Researcher: The target is a CENP-V/GFA domain-containing protein from Pseudomonadota: MAITGGCLCGAVRFAIEAEAPIGVRQCWCRVCQRLGAGSGTVNAIFASEAVTVSGPLTDYVSTADSGSVMHRRFCARCGTPVFSEAEPRPHQIVVRAGTLDDPELAPPGAVIWTKSAPSWACFDPSLPLIEGQAPPAAS

The starting design is an antibody Fv: VH: QVQLVQSGAEVKKPGSSVKVSCKASGGTFTYFYIHWVRQAPGQGLEWIGRIDLNSGYTNYNQKFKGRATITADKSTSTAYMELSSLRSEDTAVYYCARGKGSSSPSLIYWGQGTLVTVSS VL: QIQLTQSPSSLSASVGDRVTITCSASSSIDVIYWYQQKPGKAPKAWIYYTNKLESGVPSRFSGSGSGTDYTLTISSLQPEDFATYYCQQGDSLPLTFGGGTKVEIK

Computed backbone of the complex, before any changes:
């Protein structure tokens, strides 16, 4: 019933009381390229209240030009990126799809920030390709 | 099981400060926010702010910015809310609260409340 | 910040009545949260994510709505439902609550 996952070393574990993500996007913005070791990140959106977490998380906080504060959560032991949180949307949390025990639960529905992708990037041509930021996911 | 235990009731004079504590216990290491919400007698609920107990990062309702200070002691899993320059309209029950886990804005666990009375 | 207006501010109803409480947001939000509070007690989380019941909440309670207009409904009011109900938005900080709806049983 619950979706589960964790970091590479196993010190961070999470459970999600949901059948599926609200939405899934592969992001090629420069931040996501740095987090994803070049290939961006696949970002699965869930209700914040559905997610429970144990283990040593560290927080990297940054402020976007819009004034939006972003929290990047990663394992303090092994560095695996696990979550992203936007302060303007506290009811939602992003889970990095690579941390899911079953990654088949998070197929991307769109590719975003394609304008920032390097020329060697390869996209699924059957998906919507959005040059910049996608609209907020509906609950 | 998660519990939030607050410090006891306080009687304060106008112009002074009060500091309310909220000790979180139960469960293993998890990341979460402790929120502070107050309720004046016969009135509704008013959010003061929150602190990420893991990182110490805070957010405040602008109404209280400059008067409210939210802090935490990670080693004791305790959050604090200090309100300065007290006025009679600050008389209220002050609650700490948290969600199930993560950054959820749904406040499932509540402390017992701390009555702060501001009177001459 | 997002303001929430609850209506009515109070109501009186008989056991068995259907009761509906509304919560209107000043701008569009994705979801609403509801709390039940009895006198002298802390609020209890009641409904989350618009329509999902917290553990232990009777099935006579339901939530619905979208955009700016949300409702909490009690299909058949019981004596233990005497309380004040608050809506809350969690779409943005500061978190904000409605003014409350006091439900009295006749």
């Amino acid at each position: 019933m619950a979706i589960t996952g964790g970091c590479l070393c196993g010190a961070v574990r999470f459970a999600i009381e949901a059948e599926a993500p609200i939405g899934v996007r592969q992001c090629w913005c420069r931040v996501c390229q740095r987090l994803g070791a070049g290939s961006g990140t696949v970002n699965a959106i869930f209700a914040s209240e559905a997610v429970t977490v144990s283990g040593p998380l560290t927080d990297y906080v940054s402020t976007a030009d819009s004034g939006s504060v972003m929290h990047r959560r990663f394992c303090a032991r092994c560095g695996t990126p696990v979550f992203s949180e936007a302060e303007p949307r506290p009811h939602q949390i992003v889970v990095r799809a690579g941390t899911l025990d079953d990654p088949e639960l998070a197929p991307p529905g769109a590719v975003i920030w394609t304008k920032s992708a390097p020329s060697w990037a390869c996209f699924d041509p059957s998906l919507p390709l959005i040059e910049g930021q996608a609209p907020p996911a509906a609950s | 099981q998660v519990q939030l235990v607050q410090s006891g009731a306080e009687v304060k004079k106008p112009g002074s400060s009060v500091k309310v504590s909220c000790k979180a216990s139960g469960g293993t290491f998890t990341y979460f926010y402790i929120h502070w919400v107050r309720q004046a007698p016969g009135q509704g609920l008013e959010w003061i702010g929150r602190i990420d107990l893991n990182s110490g990062y805070t957010n405040y309702n602008q109404k209280f910015k400059g008067r409210a200070t939210i802090t935490a002691d990670k080693s004791t899993s305790t959050a604090y809310m200090e309100l300065s320059s007290l006025r009679s309209e600050d008389t209220a029950v002050y609650y700490c609260a948290r969600g199930k886990g993560s950054s959820s804005p749904s406040l499932i666990y509540w402390g017992q409340g701390t009555l702060v009375t501001v009177s001459s | 910040q997002i303001q929430l207006t609850q209506s009515p501010s109070s109501l009186s109803a008989s056991v068995g009545d259907r009761v509906t409480i509304t919560c209107s947001a000043s701008s569009s939000i994705d979801v609403i949260y509801w709390y039940q509070q009895k006198p002298g007690k802390a609020p209890k989380a009641w409904i989350y994510y618009t329509n999902k019941l917290e553990s232990g909440v009777p099935s006579r309670f339901s939530g619905s709505g979208s955009g700016t207009d949300y409702t909490l409904t009690i299909s058949s009011l019981q004596p233990e439902d005497f309380a004040t109900y608050y809506c809350q938005q969690g779409d943005s900080l500061p978190l904000t609550f409605g003014g409350g709806t006091k439900v009295e049983i006749k």

How does it sit?

Modeller: All structures and outcomes here are computed rather than measured. Numbering runs sequentially along each chain. Heavy Tyr31 lies against target Val53, Leu57, Arg73 and Glu85, while heavy Asp52 forms a salt bridge with that arginine. The heavy CDR3 loop reaches target Ser48, Glu49, Thr52, Pro90 and His91, and several light residues surround that histidine.

Researcher: Which way does changing light tyrosine 48 to lysine shift affinity?

Modeller: Neither way; predicted affinity is about the same. Either side chain at this framework position rests against target Glu49. Lysine gains no salt bridge despite its opposite charge, and heavy Ser104 loses its hydrogen bond to that glutamate. The starting design remains the current lead.

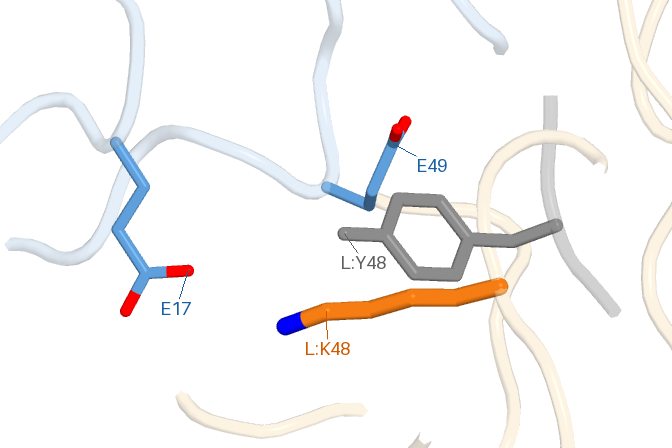
Light tyrosine 48 to lysine, with the old side chain gray, the new one orange, and target Glu17 and Glu49 blue. The close-ups each come from a single predicted structure, whose polar contacts are dashed; the text counts only contacts that most of the models share.

Researcher: Is heavy tyrosine 31 to asparagine worth synthesizing for tighter binding?

Modeller: Yes, it is predicted to bind better. This CDR1 position trades the ring's broad contacts and hydrogen bond to target Glu85 for a hydrogen bond to the target Gly55 backbone. Heavy Tyr33 now bonds to Glu85, and heavy Ser55 to target Asp59, although heavy CDR3 loses some contacts. The smaller residue may let its neighbours settle more favorably. This becomes the current lead.

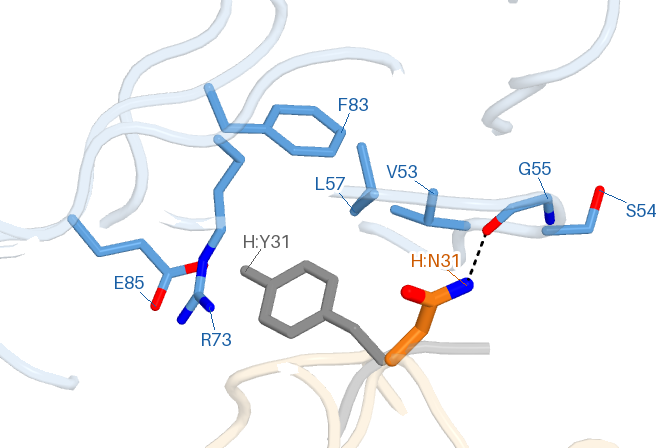
Heavy tyrosine 31 to asparagine, with target Val53, Gly55, Leu57, Arg73 and Glu85.

Researcher: Is heavy asparagine 54 to tryptophan likely to hurt the interaction?

Modeller: Yes, modelled binding weakens. Asparagine in this CDR2 position already touches target Leu57; tryptophan keeps that contact and adds target Pro56. The contacts don't explain the decline, and asparagine stays.

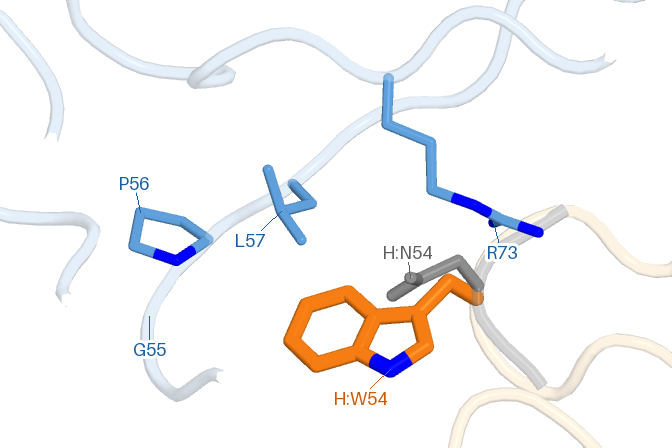
Heavy asparagine 54 to tryptophan, with target Gly55, Pro56, Leu57 and Arg73.

Researcher: Does light aspartate 91 to leucine make a weaker or stronger partner?

Modeller: Much weaker, by prediction. Aspartate in light CDR3 sits against target His91, whereas leucine only grazes the target loop from Glu87 to His91. Light Gly90 loses a backbone hydrogen bond with that histidine, and heavy Ser102 loses its bond to the target Val53 backbone. A hydrophobic side chain seems poorly suited to this largely polar loop.

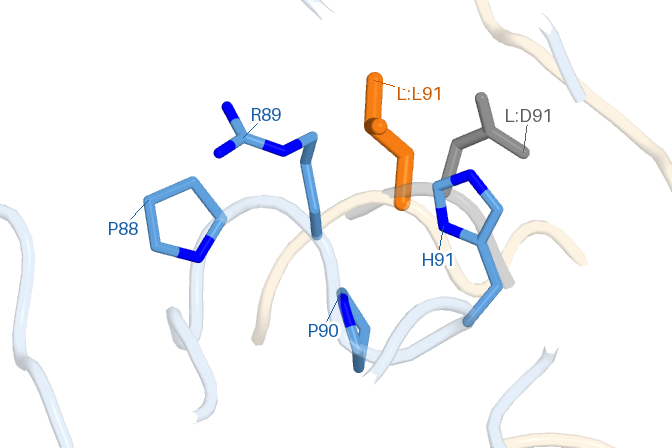
Light aspartate 91 to leucine, with target Pro88, Arg89, Pro90 and His91.

Researcher: Is light glycine 90 to alanine, together with light leucine 93 to glutamine, an upgrade?

Modeller: No, more of a predicted sidegrade. Alanine lacks glycine's backbone hydrogen bonds to target His91, and glutamine replaces leucine's packing against target Glu87 and Pro90 with a hydrogen bond to Glu87. Heavy Arg50 gains a salt bridge to that glutamate. Gains may offset losses, and neither change is kept.

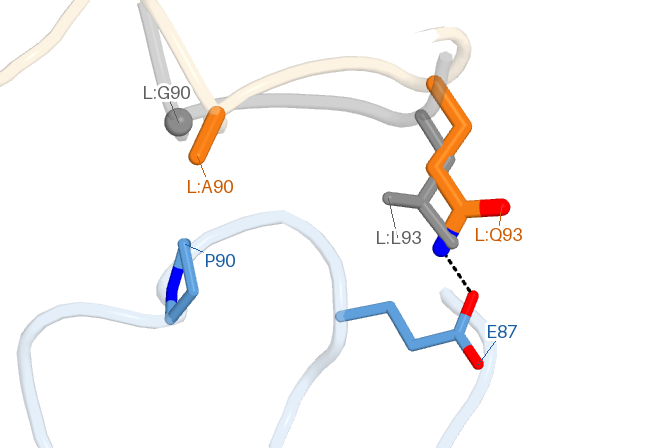
Light glycine 90 to alanine and leucine 93 to glutamine, with target Glu87 and Pro90 and the old binder overlaid on the new pose.

Researcher: In which direction does heavy tyrosine 57 to aspartate move affinity?

Modeller: Downward; affinity is expected to drop. The CDR2 ring covers target Val61, Val69 and His71. Aspartate hydrogen-bonds to the histidine but leaves both valines and brings negative charge near target Glu87. Lost hydrophobic contact and repulsion probably outweigh the new bond, so tyrosine stays.

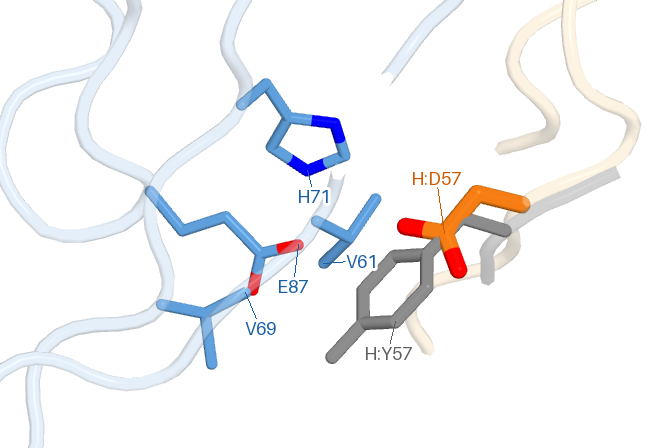
Heavy tyrosine 57 to aspartate, with target Val61, Val69, His71 and Glu87.

Researcher: Is light asparagine 51 to aspartate worth making?

Modeller: Probably not; computed binding looks unchanged. Neither residue at this CDR2 position keeps a consistent contact with the target. Heavy Tyr33 loses its hydrogen bond to target Glu85 without evident cost. The current lead stands.

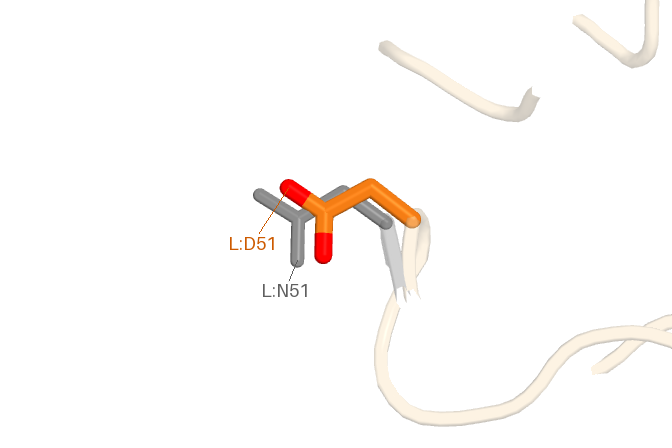
Light asparagine 51 to aspartate, with no target residue near enough to draw.

Researcher: Would light aspartate 91 to glutamine hurt?

Modeller: Yes, it is predicted to weaken binding. Glutamine hydrogen-bonds to target His91 where aspartate packs against it, but light Gly90 loses a bond to that histidine. Despite gains elsewhere, heavy Ser102 also loses its bonds to the backbone of target Val51 and Val53. Since leucine fares poorly too, aspartate's size or charge may matter here.

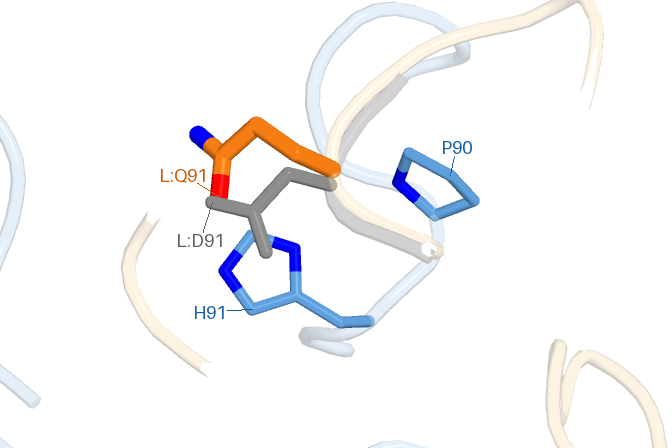
Light aspartate 91 to glutamine, with target Pro90 and His91.

Researcher: Is the heavy serine 103 to aspartate variant a weaker or stronger partner?

Modeller: Far weaker, in the model. This CDR3 serine only brushes target Ser48, Glu85, Pro90 and Ile93. Aspartate bonds through its backbone to Ser48 but presses against Glu85, and the two negative charges probably repel. Heavy Ser102 again loses its bond to target Val53.

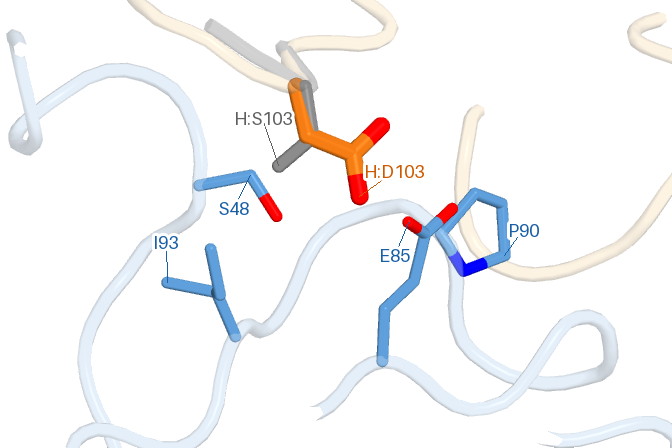
Heavy serine 103 to aspartate, with target Ser48, Glu85, Pro90 and Ile93.

Researcher: Is heavy proline 105 to arginine an upgrade?

Modeller: No, a large predicted downgrade. This CDR3 proline rests on target Pro90 and His91. Arginine keeps Pro90 and bonds to the target Glu87 backbone, but the binder shifts. New contacts form while heavy Asn31, Asn59 and Ser102 lose hydrogen bonds, suggesting the long side chain fits only by disturbing the wider interface.

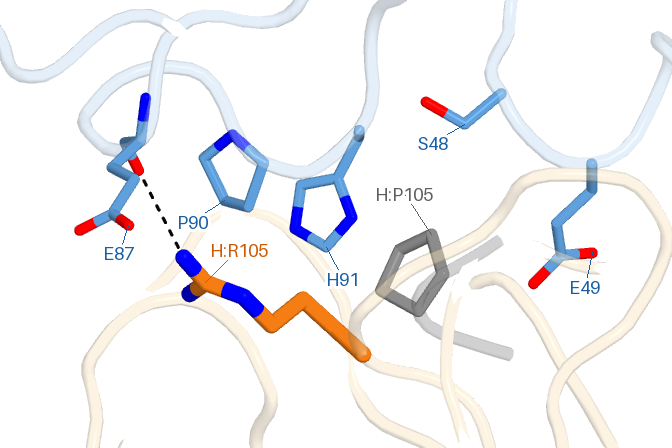
Heavy proline 105 to arginine, with target Glu49, Glu87, Pro90 and His91.

Researcher: Which way does affinity go with heavy serine 103 to threonine plus light glycine 90 to serine?

Modeller: Downward, by prediction. Threonine hydrogen-bonds to target Ser48 and lies against Glu85, both only brushed before. The light serine loses glycine's bonds to target His91, and heavy Ser102 loses its bonds to target Val51 and Val53. This step cannot separate the two changes, and neither is carried forward.

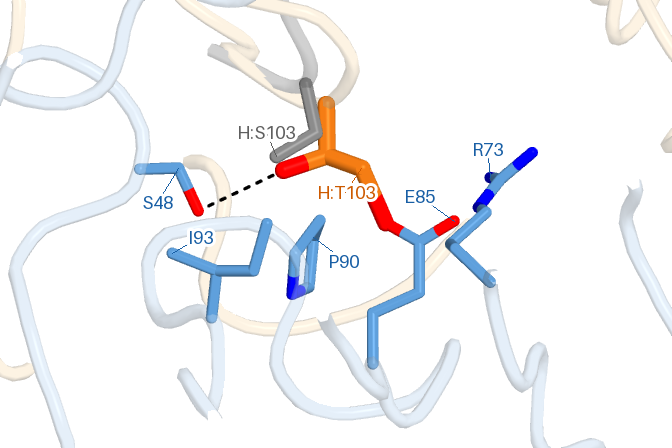
Heavy serine 103 to threonine, with target Ser48, Arg73, Glu85, Pro90 and Ile93.

Researcher: Is heavy serine 103 to tryptophan worth synthesizing?

Modeller: Yes, tighter binding is expected. Where serine hardly reaches the target, tryptophan nestles against target Val53, Leu57, Arg73, Phe83 and Ile93, partly where heavy Tyr31 sits in the starting design. Covering this mostly hydrophobic patch with a large ring plausibly explains the gain. Heavy Arg50 also forms a salt bridge with target Glu85, while heavy Ser55 leaves target Asp59. This becomes the current lead.

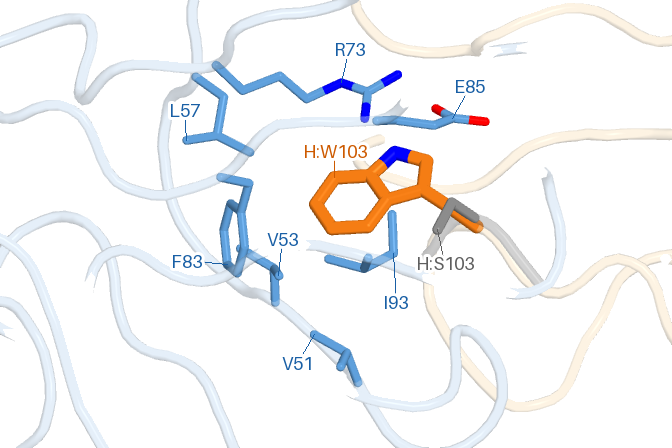
Heavy serine 103 to tryptophan, with target Val53, Leu57, Arg73, Phe83 and Ile93.

Researcher: Is heavy proline 105 to threonine, with light isoleucine 32 to leucine, likely to hurt?

Modeller: No, the pair is predicted to help. Threonine keeps proline's contact with target Pro90 but not His91, and light Gly90 loses its bonds to that histidine. Meanwhile heavy Trp103 reaches target Val51, and heavy Ser104 bonds to target Glu49. Light position 32, in CDR1, makes no lasting target contact either way. Heavy CDR3 may seat better, but neither change alone can take the credit. Both join the current lead.

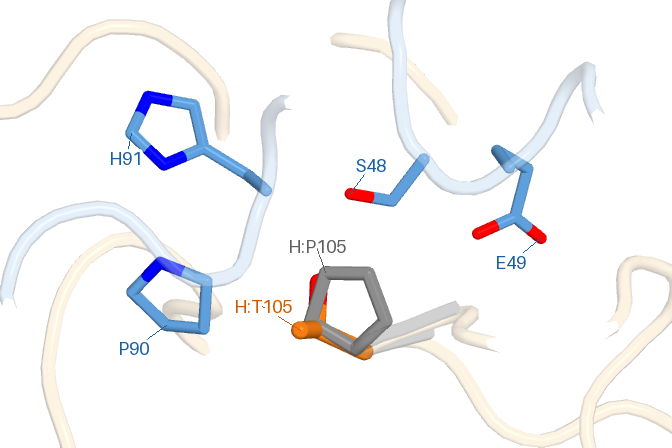
Heavy proline 105 to threonine, with target Ser48, Glu49, Pro90 and His91.

Researcher: Does light aspartate 30 to asparagine give a weaker or stronger partner?

Modeller: Apparently neither; modelled binding holds level. This CDR1 aspartate hydrogen-bonds to target His91 and lies against it and Ser139, whereas asparagine only skims both. Light Val31 gains contact with the histidine, perhaps compensating. Aspartate stays.

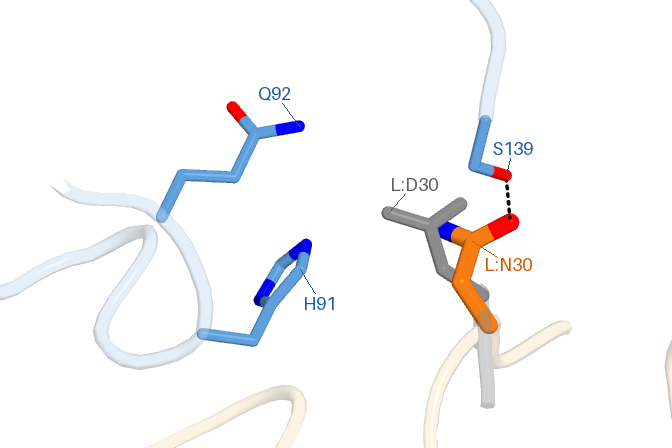
Light aspartate 30 to asparagine, with target His91, Gln92 and Ser139.

Researcher: Which design comes out best overall?

Modeller: The one carrying heavy Asn31, Trp103 and Thr105 with light Leu32. It is predicted to bind far better than the start, with a confidently modelled interface.

Its sequence is: VH: QVQLVQSGAEVKKPGSSVKVSCKASGGTFTNFYIHWVRQAPGQGLEWIGRIDLNSGYTNYNQKFKGRATITADKSTSTAYMELSSLRSEDTAVYYCARGKGSWSTSLIYWGQGTLVTVSS VL: QIQLTQSPSSLSASVGDRVTITCSASSSIDVLYWYQQKPGKAPKAWIYYTNKLESGVPSRFSGSGSGTDYTLTISSLQPEDFATYYCQQGDSLPLTFGGGTKVEIK

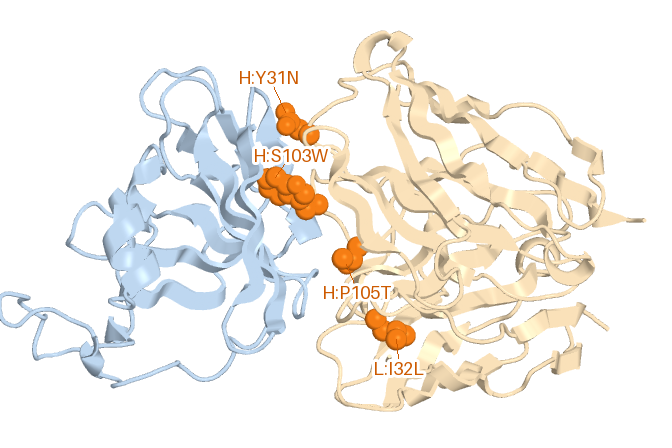
The whole final complex, with the target pale blue, the binder pale orange and side chains that differ from the start as orange spheres.

Researcher: What does this target want from a binder?

Modeller: The predictions favor a large aromatic at heavy 103, over target Val53, Leu57, Phe83 and Ile93, and tyrosine at heavy 57, against target Val61 and His71. Around these, they favor compact polar residues: asparagine at heavy 31 and 54, bonding to the target backbone, and aspartate at light 91, beside target His91. Threonine suits heavy 105, at least alongside light Leu32. Heavy Arg50 and Asp52 supply opposite charges for target Glu85 and Arg73, though no step changes either.

Heavy Ser102's bond to the target Val53 backbone looks worth protecting, since its loss repeatedly accompanies weaker predicted binding. The predictions disfavor acids at heavy 57 or 103, near target glutamates; bulky residues at heavy 54 or 105; and leucine or glutamine at light 91.